# Reshaping a minibinder against Ran-binding protein 3

The starting design is a 92-residue minibinder that lays its first helix across the strands of its target, the RanBD1 domain of Ran-binding protein 3 from Pongo abelii. Structures and changes in binding alike are computed here, not measured.

Target sequence: KATARKCLLEKVEVITGEEAESNVLQMQCKLFVFDKTSQSWVERGRGLLRLNDMASTDDGTLQSRLVMRTQGSLRLILNTKLWAQMQIDKASEKSIRITAMDTEDQVVKVFLISASSKDTGQLYAALHHRILALRSRVEQE

Starting binder: SDLEDLIELAEILITFLEAAAVPPAPGNKNPDGNVFTDENDLSPAERRRIRAKIRRLRRILAALRRRQRQGEVISRRTFRRILRRMLRIANQ

The two are predicted to dock like this:
């Protein structure tokens, strides 16, 4: 019966949508979101961040997303595709600011990703490279 | 629509610049427990530059909103020109 098959698949497979994606990197980090009203940073959670590559379902071009789940509860707290006008900035040796879709309300917000200096540097380079590639495609329109 | 996309982008860029002007609050820490360092402190010149970028983007946003109220449909050429201008301001 359909209900039983659904429950079995959920138990056997981790239903994240990442199964067909290529994991580029993963890192332990803290995630903060900028609150415009209070003009302050609010911690959203701590856990494992993944940068994944995949082929677009529309035209097969390379797409990427950032996925982050909390340690322990595995609650999804970041799930955003990279896009050509995405802003990224190395806020410090151990932190990156990005614009990204917020899982809570599907509105683009500003996030701060805090991690080790090695992981921060690796993430920044990977994001920068992918955003430049995306911008090159938009320029060719 | 292209005009709605530009308005949304302008709002996103302004917010990114506002966030860049705010250091993490006291008590926020890197994963290794250290408080965020002086590296996040902005000089008066850097703060002035961020504020100037925000003012310029707010003027563009106001102009885009006026065009939207007028029902204007912009060309792809105009879209690309405004898009490049906004990104140039934000990333100077």
């Amino acid at each position: 019966k359909a209900t039983a098959r659904k429950c079995l698949l959920e138990k056997v497979e981790v239903i994240t949508g990442e199964e067909a994606e290529s994991n580029v990197l993963q890192m332990q980090c803290k995630l903060f979101v900028f609150d415009k009203t209070s003009q302050s940073w609010v911690e959203r959670g701590r856990g494992l961040l993944r940068l994944n590559d995949m082929a677009s379902t529309d035209d097969g071009t390379l797409q990427s997303r950032l996925v982050m789940r909390t340690q322990g509860s595995l609650r999804l707290i970041l799930n955003t595709k990279l896009w050509a006008q995405m802003q990224i900035d190395k806020a410090s040796e151990k932190s990156i600011r990005i614009t990204a879709m917020d899982t809570e309300d599907q509105v683009v917000k500003v996030f701060l990703i805090s991690a080790s200096s090695k992981d921060t540097g690796q993430l920044y380079a990977a994001l920068h490279h992918r955003i430049l590639a995306l911008r090159s495609r938009v320029e060719q329109e | 629509s292209d005009l709605e996309d530009l308005i949304e982008l302008a709002e996103i860029l302004i917010t990114f610049l506002e966030a860049a002007a705010v250091p993490p609050a006291p008590g926020n820490k890197n994963p290794d427990g250290n408080v965020f360092t002086d590296e996040n402190d902005l000089s008066p010149a850097e703060r002035r530059r961020i504020r100037a970028k925000i003012r310029r983007l707010r003027r563009i946003l106001a102009a885009l909103r006026r065009r939207q109220r007028q029902g204007e449909v912009i060309s792809r050429r105009t879209f690309r020109r405004i898009l490049r201008r906004m990104l140039r301001i934000a990333n100077q």

Helix 1 presents I12, T15, F16 and A19 to the target's strands. A long loop continues past target W41, F32 and K94, while helix 3 rests L83 and L87 on target Q85. Every replacement is in the binder, and each mutant is compared with the incumbent, the best design so far.

## 1. D38R and L87M

Loop residue D38 has no lasting partner, and L87 in helix 3 leans on target Q85. When both replacements are introduced, predicted binding improves slightly, making this mutant the incumbent. M87 still meets target Q85, and R38 remains unattached. Flexible methionine may fit better, but the contacts single out neither replacement.

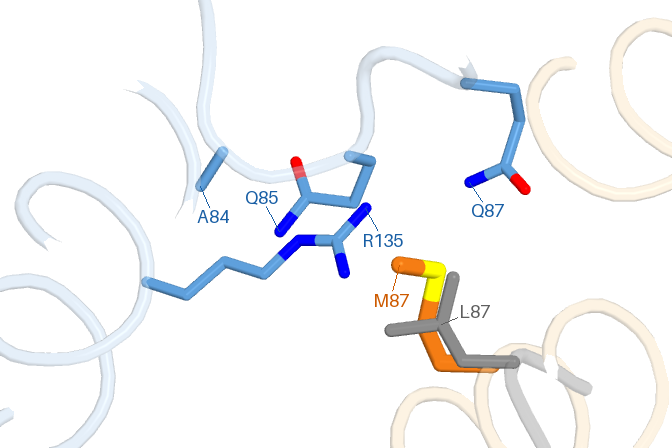
L87M near target Q85, Q87 and R135, with the old side chain gray, the new one orange and target residues blue. Throughout, dashed lines are the polar contacts of just the one model drawn; the discussion ignores those that don't recur across predictions.

## 2. E18Q and N28E

E18 in helix 1 forms a salt bridge with target K36, and loop residue N28 lies against target F32. Consider this pair, which tends to leave computed binding alone, so the incumbent stays. Q18 turns to target F34, and binder T15 loses its hydrogen bond to target K36. E28 remains on target F32 but approaches the target's like-charged E43. Added packing may offset poorer electrostatics.

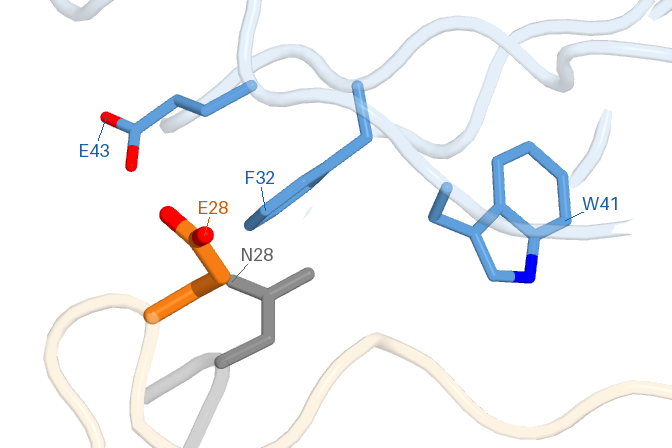
N28E beside target F32, W41 and E43.

## 3. N30D and N91Q

Loop residue N30 grazes target K30, F32 and S114, while N91 in helix 3 brushes target Q87 and R135. The predicted affinity conferred by these replacements roughly equals that of the incumbent, which is retained. Q91 remains peripheral, and D30 gains a salt bridge to target K94. Exposed charge pairs often barely repay the cost of shedding water, which may apply here.

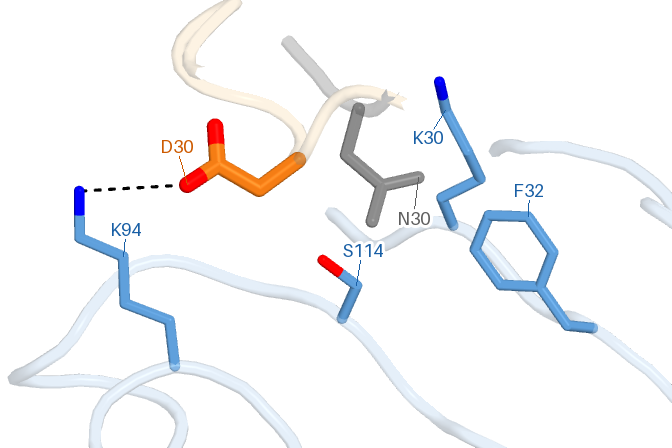
N30D among target K30, F32, K94 and S114.

## 4. L13T and A19V

In helix 1, L13 contacts target Q87, and A19 nestles among target F34, W41 and V110. The replacements leave modelled binding essentially unchanged and are not kept. T13 still reaches target Q87, but V19 loses target V110 and the binder shifts. The salt bridge from E18 to target K36 disappears as one forms from binder D32 to target K30, suggesting an even trade.

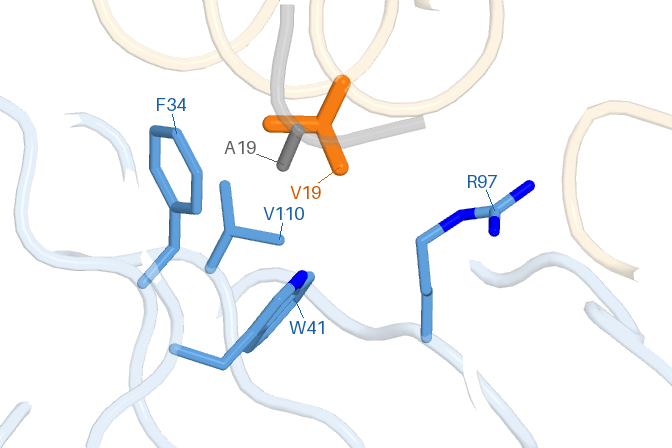
A19V with target F34, W41, R97 and V110.

## 5. E18Q and D41Y

E18 pairs with target K36, while D41 in the binder's loop has no regular contact. In models of the complex, this mutant binds more favorably than the incumbent and takes its place. The binder repositions, with Y41 hydrogen-bonding to target R97 and the backbone of target A91. Binder P23 gains a backbone hydrogen bond to target W41, while Q18 only skims the surface.

Tyrosine's long reach and hydroxyl offer a plausible explanation, especially as E18Q also appears in the neutral second mutant. Still, neither replacement is tested alone.

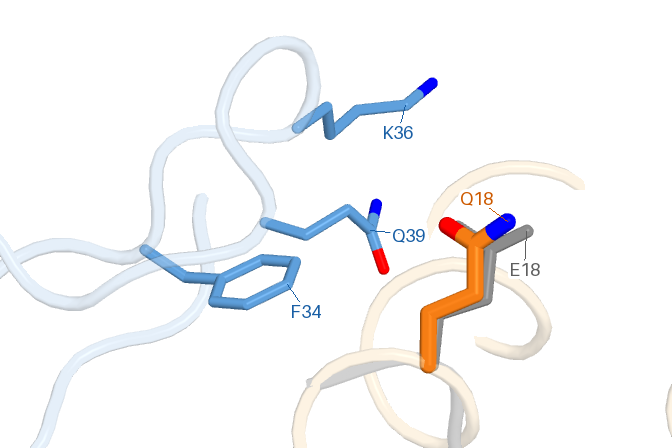
E18Q alongside target F34, K36 and Q39.

## 6. I12S and L83K

I12 in helix 1 sits on target T99, V108 and K109, and L83 in helix 3 touches target Q85. The pair appears inconsequential for predicted binding and is set aside. K83 keeps its partner, but the small S12 nearly loses touch. New hydrogen bonds from binder N28 to target S92 and S95 may compensate.

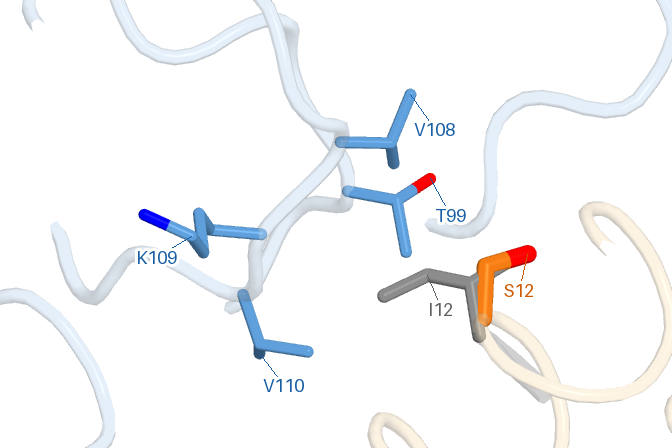
I12S facing target T99, V108, K109 and V110.

## 7. V22W and F36M

In the loop, V22 rests on target F34, and F36 lightly touches target S92. When these replacements enter the incumbent, computed binding is weakened, so they are dropped. W22 reaches target F34 and Q39, while M36 stays marginal. Binder I12 loses target K109, and binder T15 loses target F34. Bulky tryptophan may nudge helix 1 out of place, though F36M could also contribute.

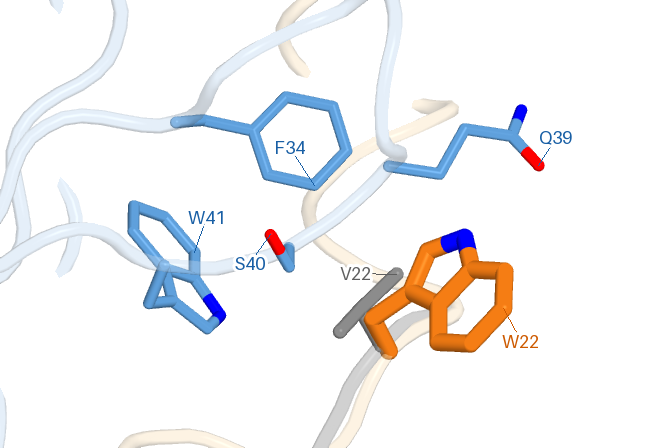
V22W near target F34, Q39, S40 and W41.

## 8. F16E and M87L

F16 in helix 1 is surrounded by target Q87, I88, D89, R97, I98, T99 and V110, while M87 meets target Q85. Consider this combination, which greatly worsens predicted binding and is rejected. No reliable placement of the binder emerges, so new contacts cannot be assigned. Because M87L merely restores the starting leucine, the likelier cause is F16E, which substitutes a charge that is costly to bury for a well-packed aromatic ring.

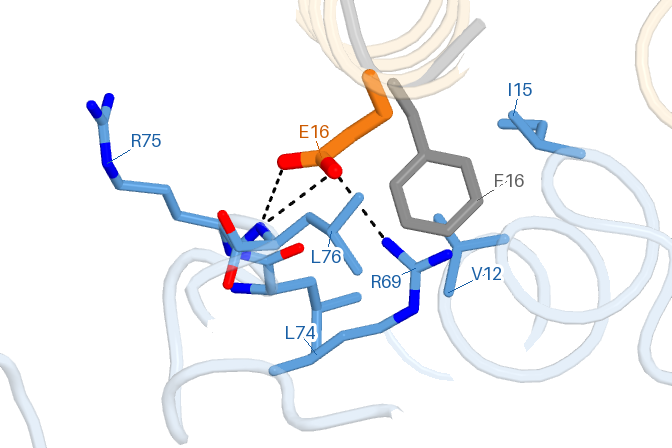
F16E, with the old binder overlaid on the new pose, near target V12, I15, R69 and R75.

## 9. P26Y and R38Q

In the incumbent's loop, P26 contacts target F32, and R38 now hydrogen-bonds to the backbone of target Q39. The expected affinity conferred by the pair about matches that of the incumbent, which stands. Neither Y26 nor Q38 holds a steady contact, suggesting that the lost interactions contribute little.

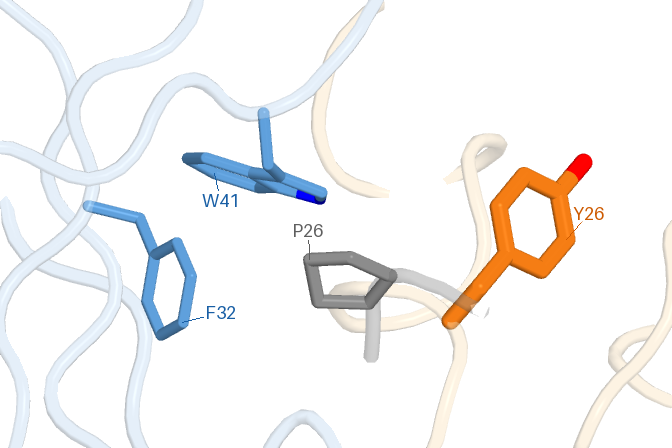
P26Y with target F32 and W41.

## 10. N28E and A90V

Loop residue N28 now lacks a stable partner, and A90 in helix 3 grazes target Q87. Together the replacements slightly strengthen predicted binding, giving a new incumbent. E28 hydrogen-bonds to target S92, while V90 remains at the fringe. In the second mutant, the same glutamate lies near target E43. Its different surroundings here may suit it better, although valine's share cannot be separated.

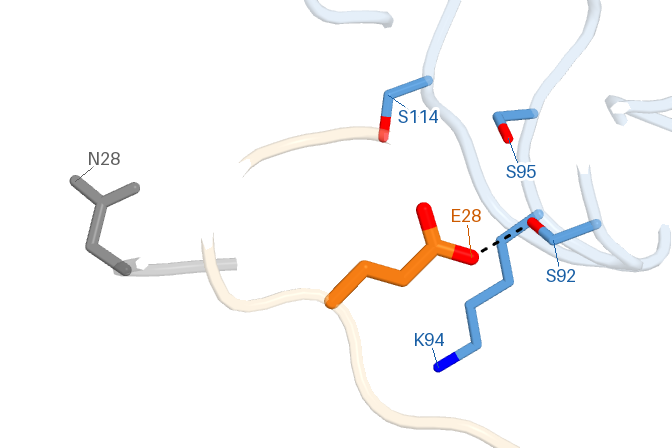
N28E, with the old binder overlaid on the new pose, beside target S92, K94, S95 and S114.

## 11. I12A and T15Y

In helix 1, I12 covers target T99, V108 and K109, and T15 fits against target F34, K36 and V110. In models of the complex, this mutant probably binds less favorably than the incumbent, which remains. A12 retains only target V108. Y15 hydrogen-bonds to target K36 but gives up target F34 and V110. Thinner packing at both positions may outweigh the new bond.

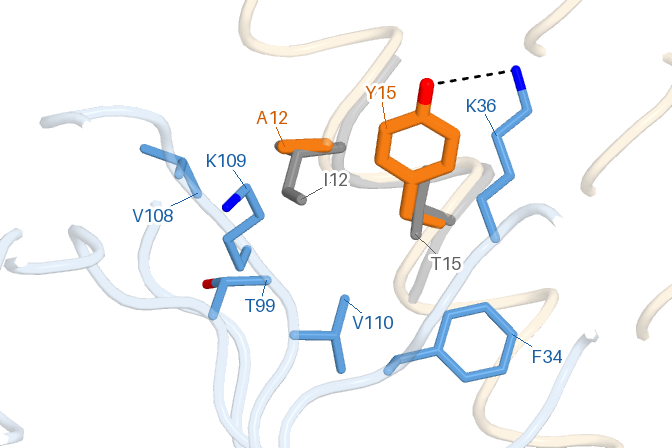
I12A and T15Y opposite target F34, K36, T99, V108, K109 and V110.

## 12. P23L and Y41F

P23 makes a backbone hydrogen bond to target W41, and binder Y41 hydrogen-bonds to target A91 and R97. These loop replacements appear highly detrimental to modelled binding and are discarded. L23 has no persistent contact, and F41, lacking the hydroxyl, only brushes target R97. Losing both sets of hydrogen bonds likely loosens the loop, and removing proline's rigidity may add to the cost.

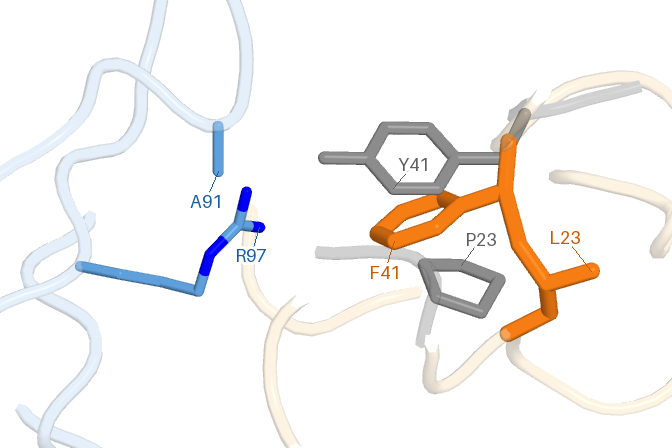
Y41F and P23L, shown with target A91 and R97.

## 13. T15A and N91Q

T15 lies against target F34, K36 and V110, while N91 skims target Q87 and R135. When both are replaced, predicted binding is essentially unchanged, and the incumbent holds. A15 and Q91 make only faint contacts, while binder L9 gains target W83. Threonine's packing thus seems dispensable in this setting.

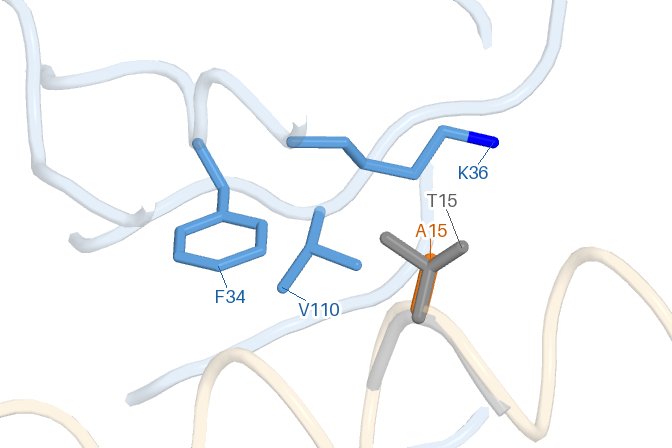
T15A beside target F34, K36 and V110.

## 14. E28D and S75D

E28 hydrogen-bonds to target S92, and S75, in the loop before helix 3, has no consistent partner. Consider these replacements, which tend to leave computed binding where it is and are not adopted. The shorter D28 keeps the hydrogen bond, which may explain the tolerance, and D75 stays free. Binder R76 and R80 gain salt bridges to target E141 without evident net benefit.

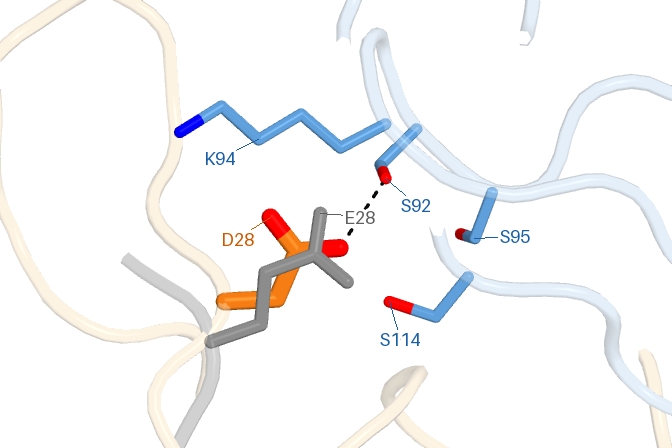
E28D near target S92, K94, S95 and S114.

## The resulting design

The best design overall is mutant 10, carrying E18Q, N28E, D38R, D41Y, L87M and A90V. Its predicted binding is far better than that of the starting design, and its interface is modelled with confidence.

Final binder: SDLEDLIELAEILITFLQAAAVPPAPGEKNPDGNVFTRENYLSPAERRRIRAKIRRLRRILAALRRRQRQGEVISRRTFRRILRRMMRIVNQ

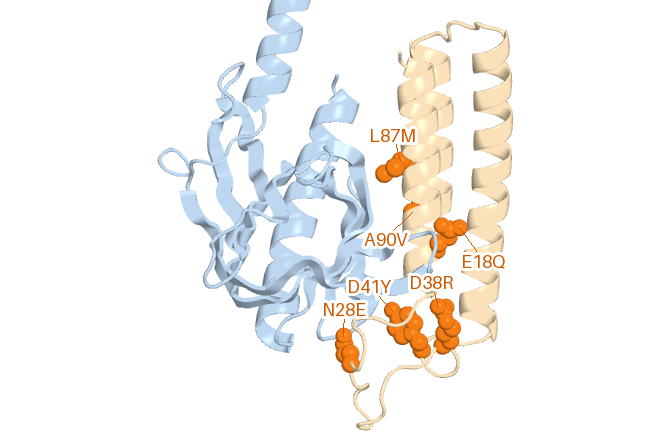
The whole final complex, with the target pale blue, the binder pale orange and side chains that differ from the start as orange spheres.

## What this target wants from a binder

The predictions favor a helix with a hydrophobic face against the target's strands. At its center is aromatic F16, reaching the patch around target I88, I98 and V110. Compact side chains at binder positions 19 and 22 suit the surface around target F34. I12 and T15 add packing, and each can shrink in some settings, but alanine at 12 combined with tyrosine at 15 is probably unfavorable.

In the loop, the models favor proline at 23, with its backbone bonded to target W41, together with tyrosine at 41, bonded to target A91 and R97. Smaller predicted gains accompany an acidic residue at 28 facing target S92 and methionine at 87 on target Q85, though neither is tested alone.

The predictions argue against a charge at binder position 16, against tryptophan at 22 paired with methionine at 36, and against giving up P23 and Y41 together. They offer little reward for extra salt bridges at the rim, favoring instead a closely packed helix and a loop held by hydrogen bonds.